Biochemist: The target is a GSKIP domain-containing protein from Harpellales.

Target sequence: MFSANDELNETIKEHLYGISTCKMIELKDGNARALLKLLEGDELLIELSEKYYRIIEIKNSNNPNLFKLNYNYESLTALLRDSSMKFQDQMYKELVSKLEKFA

Starting minibinder: SEEELKALKFAKEILKEFKNPKENKFLKEILKKILKFYEEKGDEFRALVVRLMIKILEEDEKNQ

Predicted starting complex, target first:
Amino acid sequence: MFSANDELNETIKEHLYGISTCKMIELKDGNARALLKLLEGDELLIELSEKYYRIIEIKNSNNPNLFKLNYNYESLTALLRDSSMKFQDQMYKELVSKLEKFA
Amino acid sequence: SEEELKALKFAKEILKEFKNPKENKFLKEILKKILKFYEEKGDEFRALVVRLMIKILEEDEKNQ
């Protein structure tokens, strides 16, 4: 049976191309948390609760007003796209890398 | 054509890793930039692959 911790961990693995580091914070209340370091260097505490991803704390940032604290995103991709300009660039690069393999 | 069938195969293969029904609009935005990149380079085969990826995403939106 999947837990919220398992779901968050698997979703983060799917986005590692665009995240600097992550650290899971295990919870026992049916929610999951992780500390994400964005490629920009900002550090965000995120939470998966029910089916929503949200930023619950801005741990370290030079521009904290760029982030929508406690906003419910429907996916980690939406959260990262909204929070990290470099994430979009890395997604572009990853897709181009896949396309170049046909050489 | 045979080239179109090959391109379609590659388009589906790449999309398996990136498709998310909730994020198709964002993925299409990125793919449109990549399409322009390959069109400007004159890489017609990779441009075709990207055009097919966009078409697949548009079809998925209609069916979901």

Structural biologist: Every structure and binding outcome here is computed, and none has been measured.

Biochemist: How does predicted binding shift, if at all, with F18Y in the binder's loop after helix 1?

Structural biologist: It doesn't really shift. Both rings lie against the target's E94, L95 and K98. Tyrosine adds a hydrogen bond to E94 without evident benefit, so the starting design remains the parent.

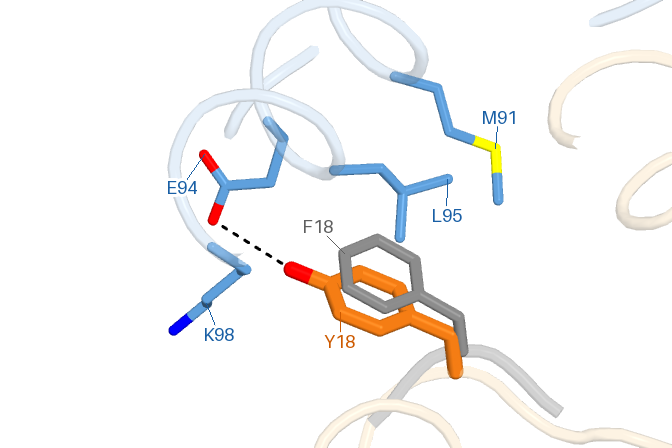
F18Y near target M91, E94, L95 and K98, with the old side chain gray, the new one orange and target residues blue. Dashes in these pictures mark polar contacts in a single prediction; a bond that most other predictions lack is treated as absent in the text.

Biochemist: Is the F37W mutant, in helix 2, predicted to bind worse than the parent?

Structural biologist: No, they're comparable. Either ring only grazes the target's Y92, so the extra bulk finds little use. Binder D43 also comes near the like-charged target E100. The parent stays.

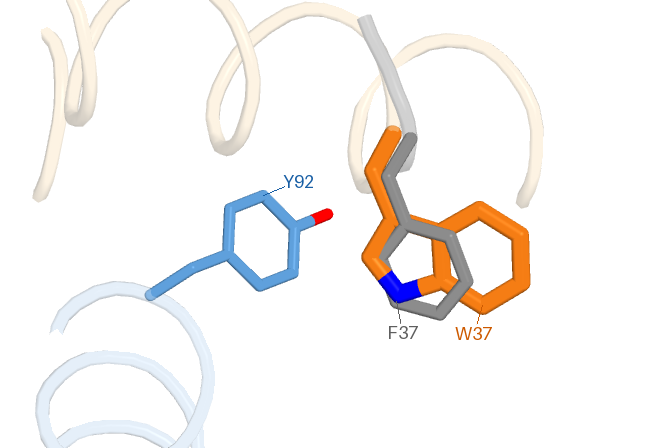
F37W beside target Y92.

Biochemist: Does F37K reduce the predicted affinity?

Structural biologist: No, it leaves it about as is. Lysine just brushes target Y92 and V96, while binder L31 picks up target L95. Accepting both a large ring and a charge suggests that position 37 is peripheral. F37 stays.

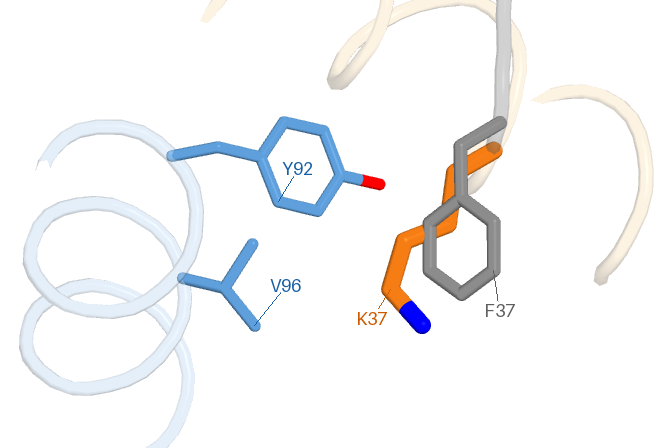
F37K with target Y92 and V96.

Biochemist: What happens to modelled binding with E23N, early in helix 2?

Structural biologist: Very little. Glutamate hydrogen-bonds to the target's S75 and rests against T77 and A78. The shorter, neutral asparagine bonds to both S75 and T77 but gives up A78. It looks like an even trade, and it isn't kept.

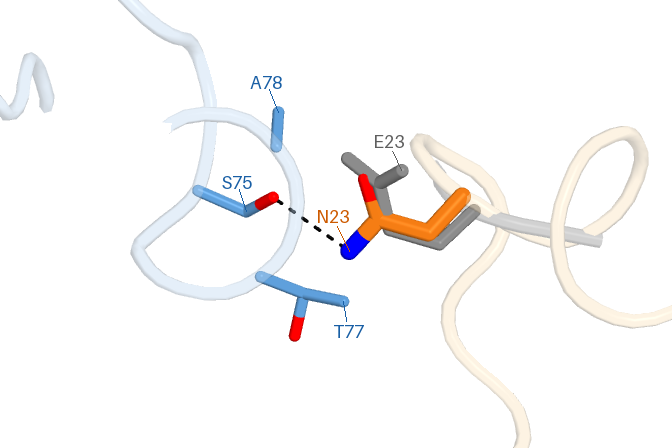
E23N with target S75, T77 and A78.

Biochemist: Is a mutant with I14F in helix 1 and Y38F in helix 2 expected to be worse?

Structural biologist: No, about equal. F14 covers the target's K98, L99 and F102, as isoleucine does. F38 still meets L99 and E100 but lacks the hydroxyl that bonds to E100. That bond seems dispensable in this pairing, though the swaps could offset each other. Neither is kept.

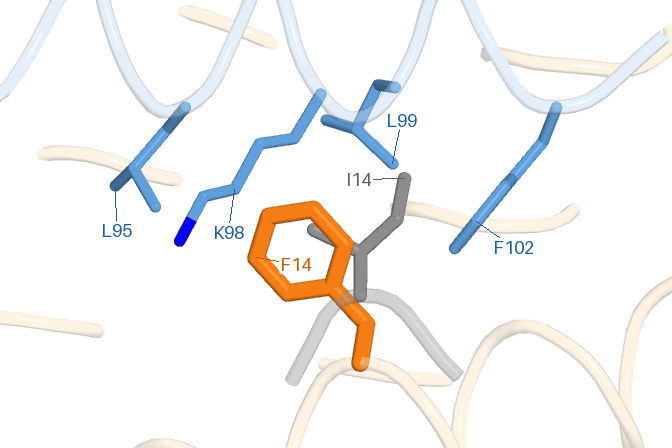
I14F with target L95, K98, L99 and F102.

Biochemist: Does V50H, in helix 3, lower the computed affinity?

Structural biologist: Yes, greatly. Valine sits against the target's L99, whereas the mutant yields no reliable bound arrangement, so I can't describe its contacts. A larger, polar ring probably suits this hydrophobic spot poorly. V50 stays.

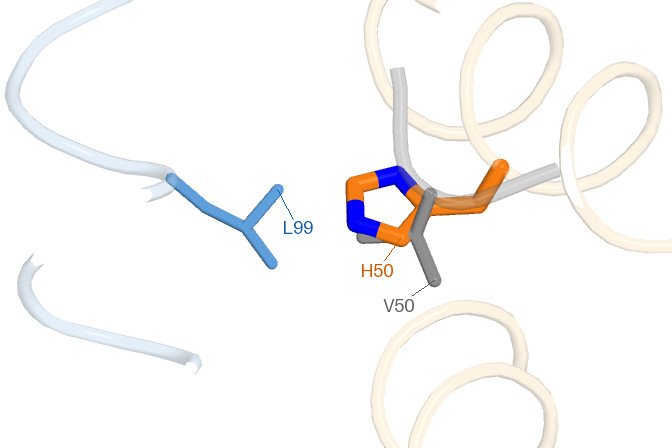
V50H near target L99.

Biochemist: How does predicted binding move with K33E and F37K together, both in helix 2?

Structural biologist: It hardly moves. K33 leans on the target's Y92, but glutamate only skims it, as does either residue at 37. The lysine's contact appears to matter little, and the parent is unchanged.

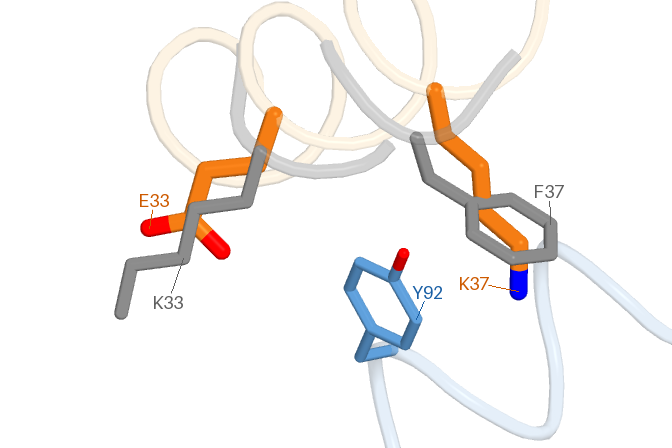
K33E and F37K beside target Y92.

Biochemist: Is I14F alone worse than the parent in the predictions?

Structural biologist: No, they're level. The ring keeps target K98, L99 and F102 and reaches L95, and binder M53 now meets L99. There seems to be room for a larger hydrophobic side chain but no reward, so I14 stays.

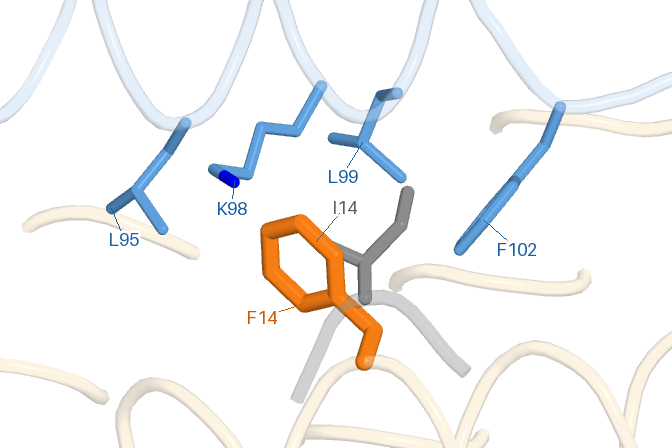
I14F among target L95, K98, L99 and F102.

Biochemist: Does E23D weaken predicted binding?

Structural biologist: No, it strengthens it, and this mutant becomes the parent. Oddly, aspartate loses glutamate's hold on target S75, T77 and A78 and has no consistent partner. Elsewhere, binder L27 gains target M91, I30 moves from M91 to L95, and L31 also reaches L95. Helix 2 may settle better, but the contacts offer no firm explanation.

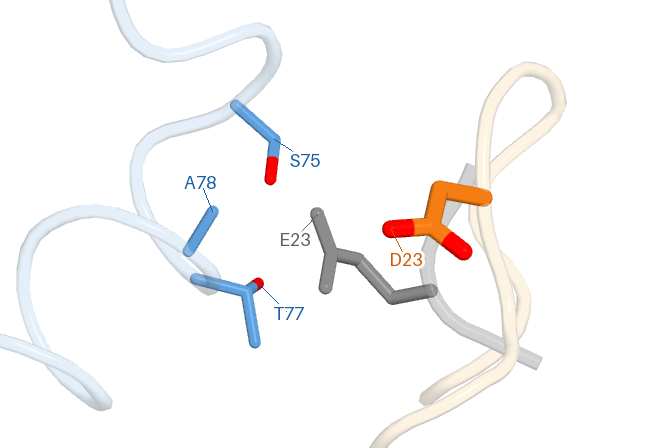
E23D near target S75, T77 and A78.

Biochemist: From that parent, how does R46Q in helix 3 shift modelled binding?

Structural biologist: Not appreciably. Arginine hydrogen-bonds to the target backbone at L99, E100 and F102. Glutamine keeps only the L99 bond and rests against that residue, so the full network seems optional. We keep R46.

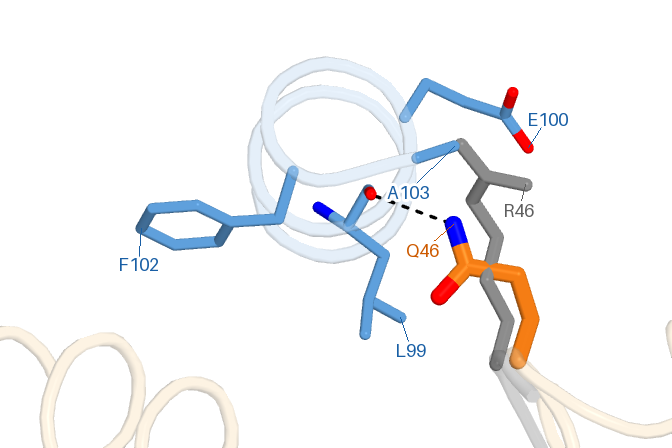
R46Q with target L99, E100, F102 and A103.

Biochemist: Is F26Q, in helix 2, predicted to be worse?

Structural biologist: Yes, worse. In this parent, phenylalanine spans the target's R81, Q88 and M91, while glutamine retains only R81. A broad ring probably covers these long side chains better than a flexible amide. The swap is dropped.

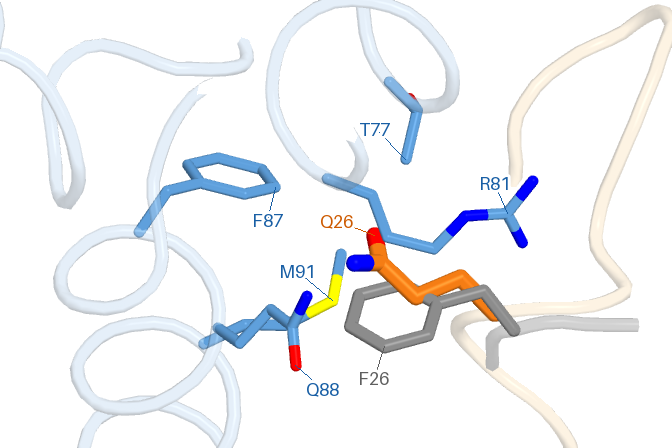
F26Q with target T77, R81, F87, Q88 and M91.

Biochemist: Does I14Y cost any computed affinity?

Structural biologist: Yes, it does. Tyrosine keeps target K98, L99 and F102 and even hydrogen-bonds to the backbone of the first two, but binder F26, L27 and L31 lose contacts. Since phenylalanine is tolerated in the earlier parent, I suspect that accommodating the hydroxyl disturbs the fit. I14 stays.

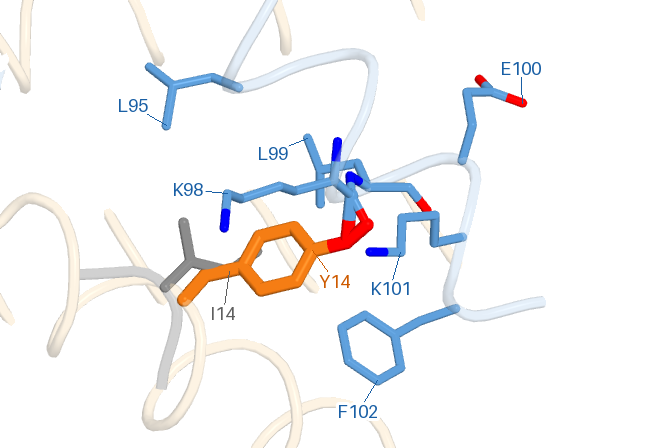
I14Y with target L95 and K98 through F102.

Biochemist: Which way does predicted binding go with F10Y in helix 1 plus F26Y?

Structural biologist: Upward, so both swaps enter the parent. Y10 lies against the target's F102, just as phenylalanine does. Y26 keeps R81 and M91 and trades Q88 for T77, while binder D23 now hydrogen-bonds to target S75 and T77. Those bonds also appear in the I14Y mutant, so they can't be the whole story, and neither swap can take the credit alone.

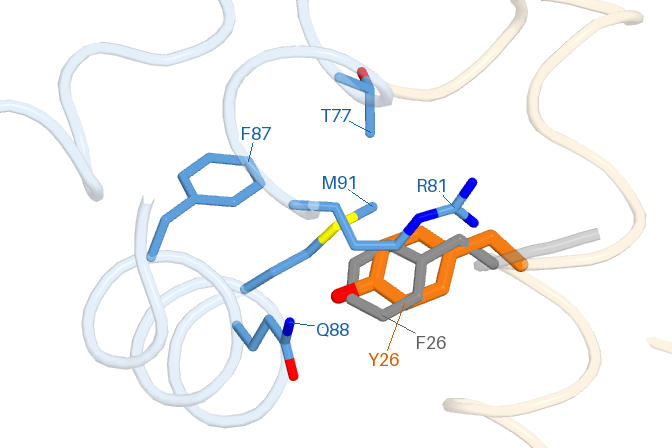
F26Y with target T77, R81, F87, Q88 and M91.

Biochemist: Is L27I, in helix 2, expected to bind worse than this parent?

Structural biologist: No, better, and it is carried forward. Leucine presses on the target's L95, whereas isoleucine only lightly meets M91 and L95. Binder Y26 shifts from target T77 and M91 to A78. Isoleucine branches nearer the backbone, which might alter how the helix seats, but the contacts don't explain the gain.

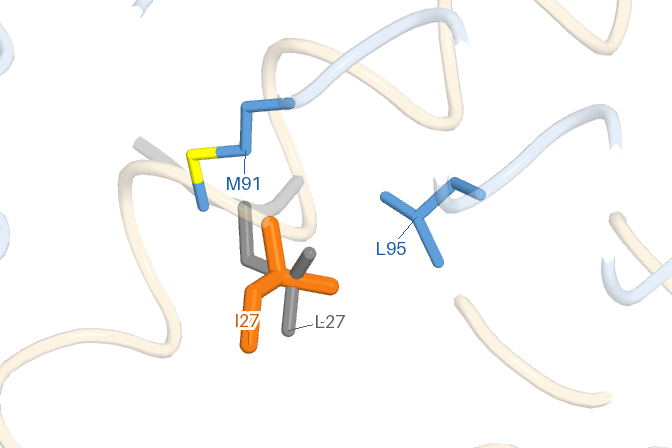
L27I with target M91 and L95.

Biochemist: Does N20L, in the loop before helix 2, reduce predicted affinity?

Structural biologist: Yes, sharply. Asparagine is only in glancing contact with target E74 and S75, and leucine has no lasting partner. That seems too little to explain the drop. Asparagine often supports turns, so it may be shaping the binder's loop. N20 stays.

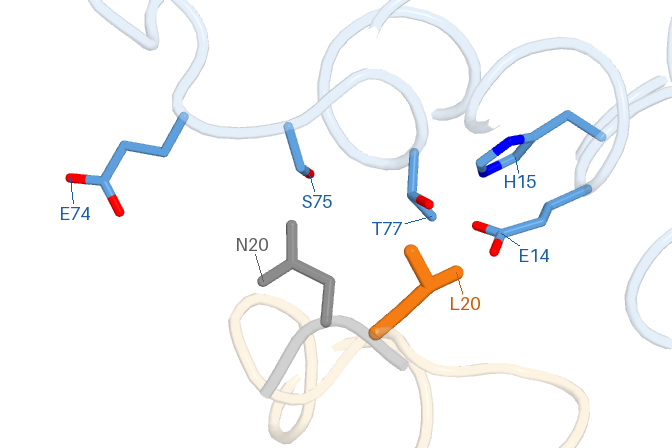
N20L near target E14, H15, E74, S75 and T77.

Biochemist: How does modelled binding respond to D23E, restoring the starting residue?

Structural biologist: It falls a long way. Aspartate hydrogen-bonds to the target's S75 and T77. Glutamate loses both bonds, lying against T77 and A78 and forming a salt bridge with R81 instead. The shorter acid seems to suit this parent, though length can't be everything, given asparagine's earlier tie with glutamate. D23 stays.

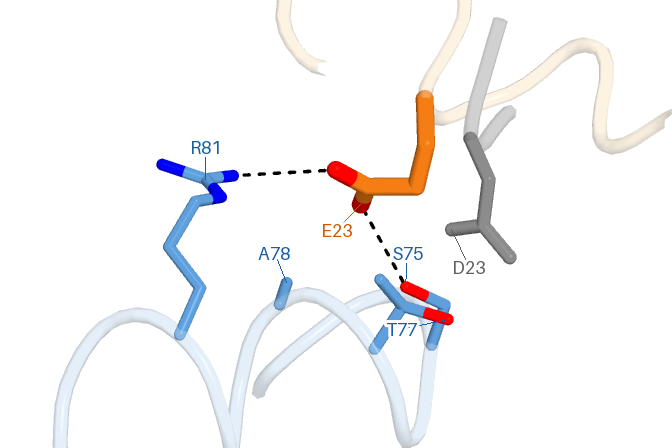
D23E with target S75, T77, A78 and R81.

Biochemist: Is the loop mutant F18P predicted to be worse?

Structural biologist: Yes. Phenylalanine rests on the target's L95, while proline makes no steady contact, and binder E17 loses its salt bridge to target K98. Unlike tyrosine, proline removes the aromatic surface and constrains the backbone, and either could hurt. We keep F18.

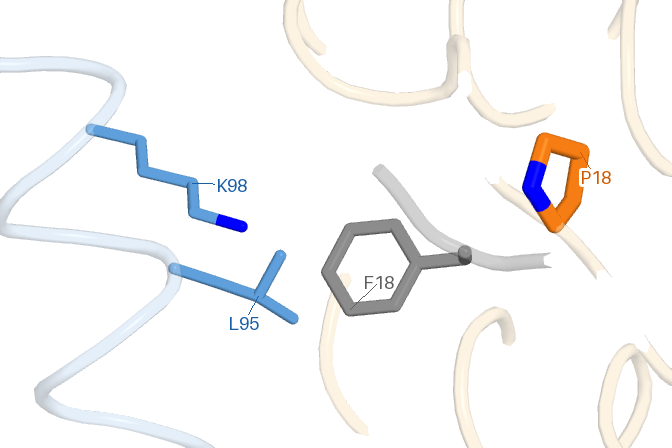
F18P near target L95 and K98.

Biochemist: Do K22H and I27Y together, both in helix 2, lower the expected affinity?

Structural biologist: No, it stays about the same. Histidine keeps lysine's contact with target E74 and adds a hydrogen bond. Y27 sits more firmly on target M91 than isoleucine does, and binder L31 replaces I30 against target L95. The separate effects are unknown, and neither swap is kept.

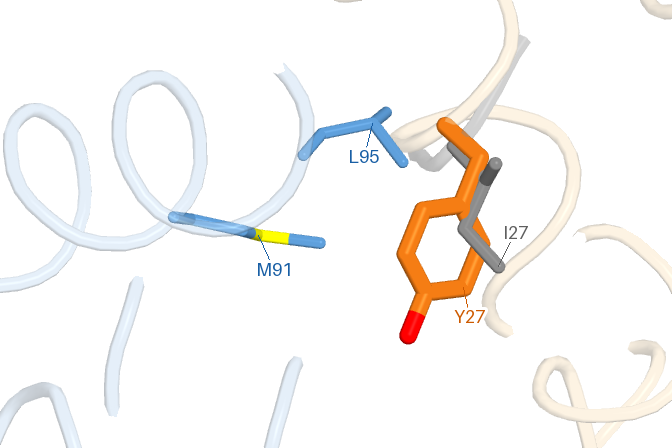
I27Y with target M91 and L95.

Biochemist: What does I27K do to predicted binding?

Structural biologist: It lowers it steeply. Isoleucine lightly touches target M91 and L95, and lysine only M91. Leucine, isoleucine and tyrosine are all uncharged and largely hydrophobic, so the likely problem is a charge beside this greasy patch. I27 stays.

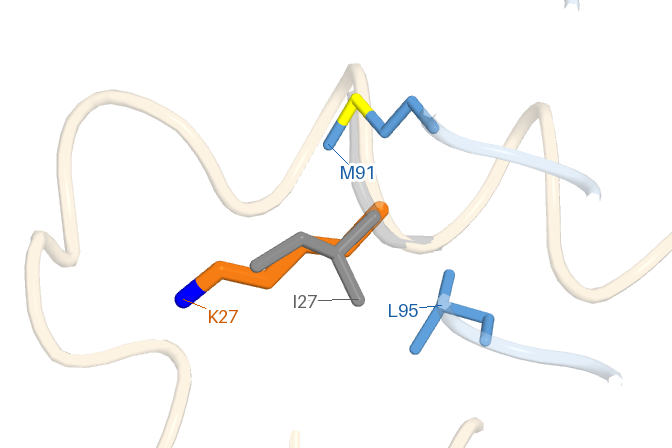
I27K with target M91 and L95.

Biochemist: Which design comes out best overall?

Structural biologist: The one carrying F10Y, E23D, F26Y and L27I. It is predicted to bind far better than the start, with a confidently modelled interface.

Final sequence: SEEELKALKYAKEILKEFKNPKDNKYIKEILKKILKFYEEKGDEFRALVVRLMIKILEEDEKNQ

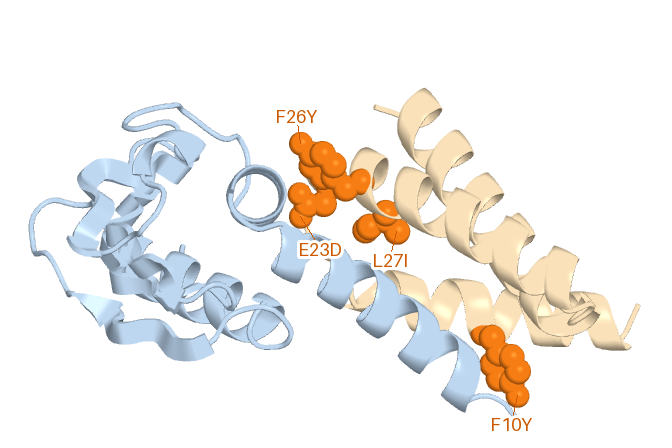
The final complex, with the target pale blue, the binder pale orange and side chains that differ from the start as orange spheres.

Biochemist: So what does this target want from a binder?

Structural biologist: The predictions favor hydrophobic cover for its helical face of M91, Y92, L95, V96 and L99, and for nearby F102. Binder I14, F18, I30, I34, V49 and V50 supply much of that, with rings at 10 and 38, although 30, 34 and 49 are never varied. Position 14 accepts isoleucine or phenylalanine, 18 an aromatic ring, and 50 does well with compact valine. Isoleucine is preferred at 27, and a ring at 26 against target R81.

Around that core, the models favor aspartate at binder 23, facing target S75 and T77, and asparagine at 20. Binder E17 and E29 form salt bridges with target K98 and R81, while positions 33, 37 and 46 seem more forgiving.

The swaps to avoid, by these predictions, are above all histidine at 50, lysine at 27, leucine at 20 and a return to glutamate at 23, followed by tyrosine at 14, proline at 18 and glutamine at 26. An extra hydrogen bond or salt bridge is not in itself enough to improve predicted binding.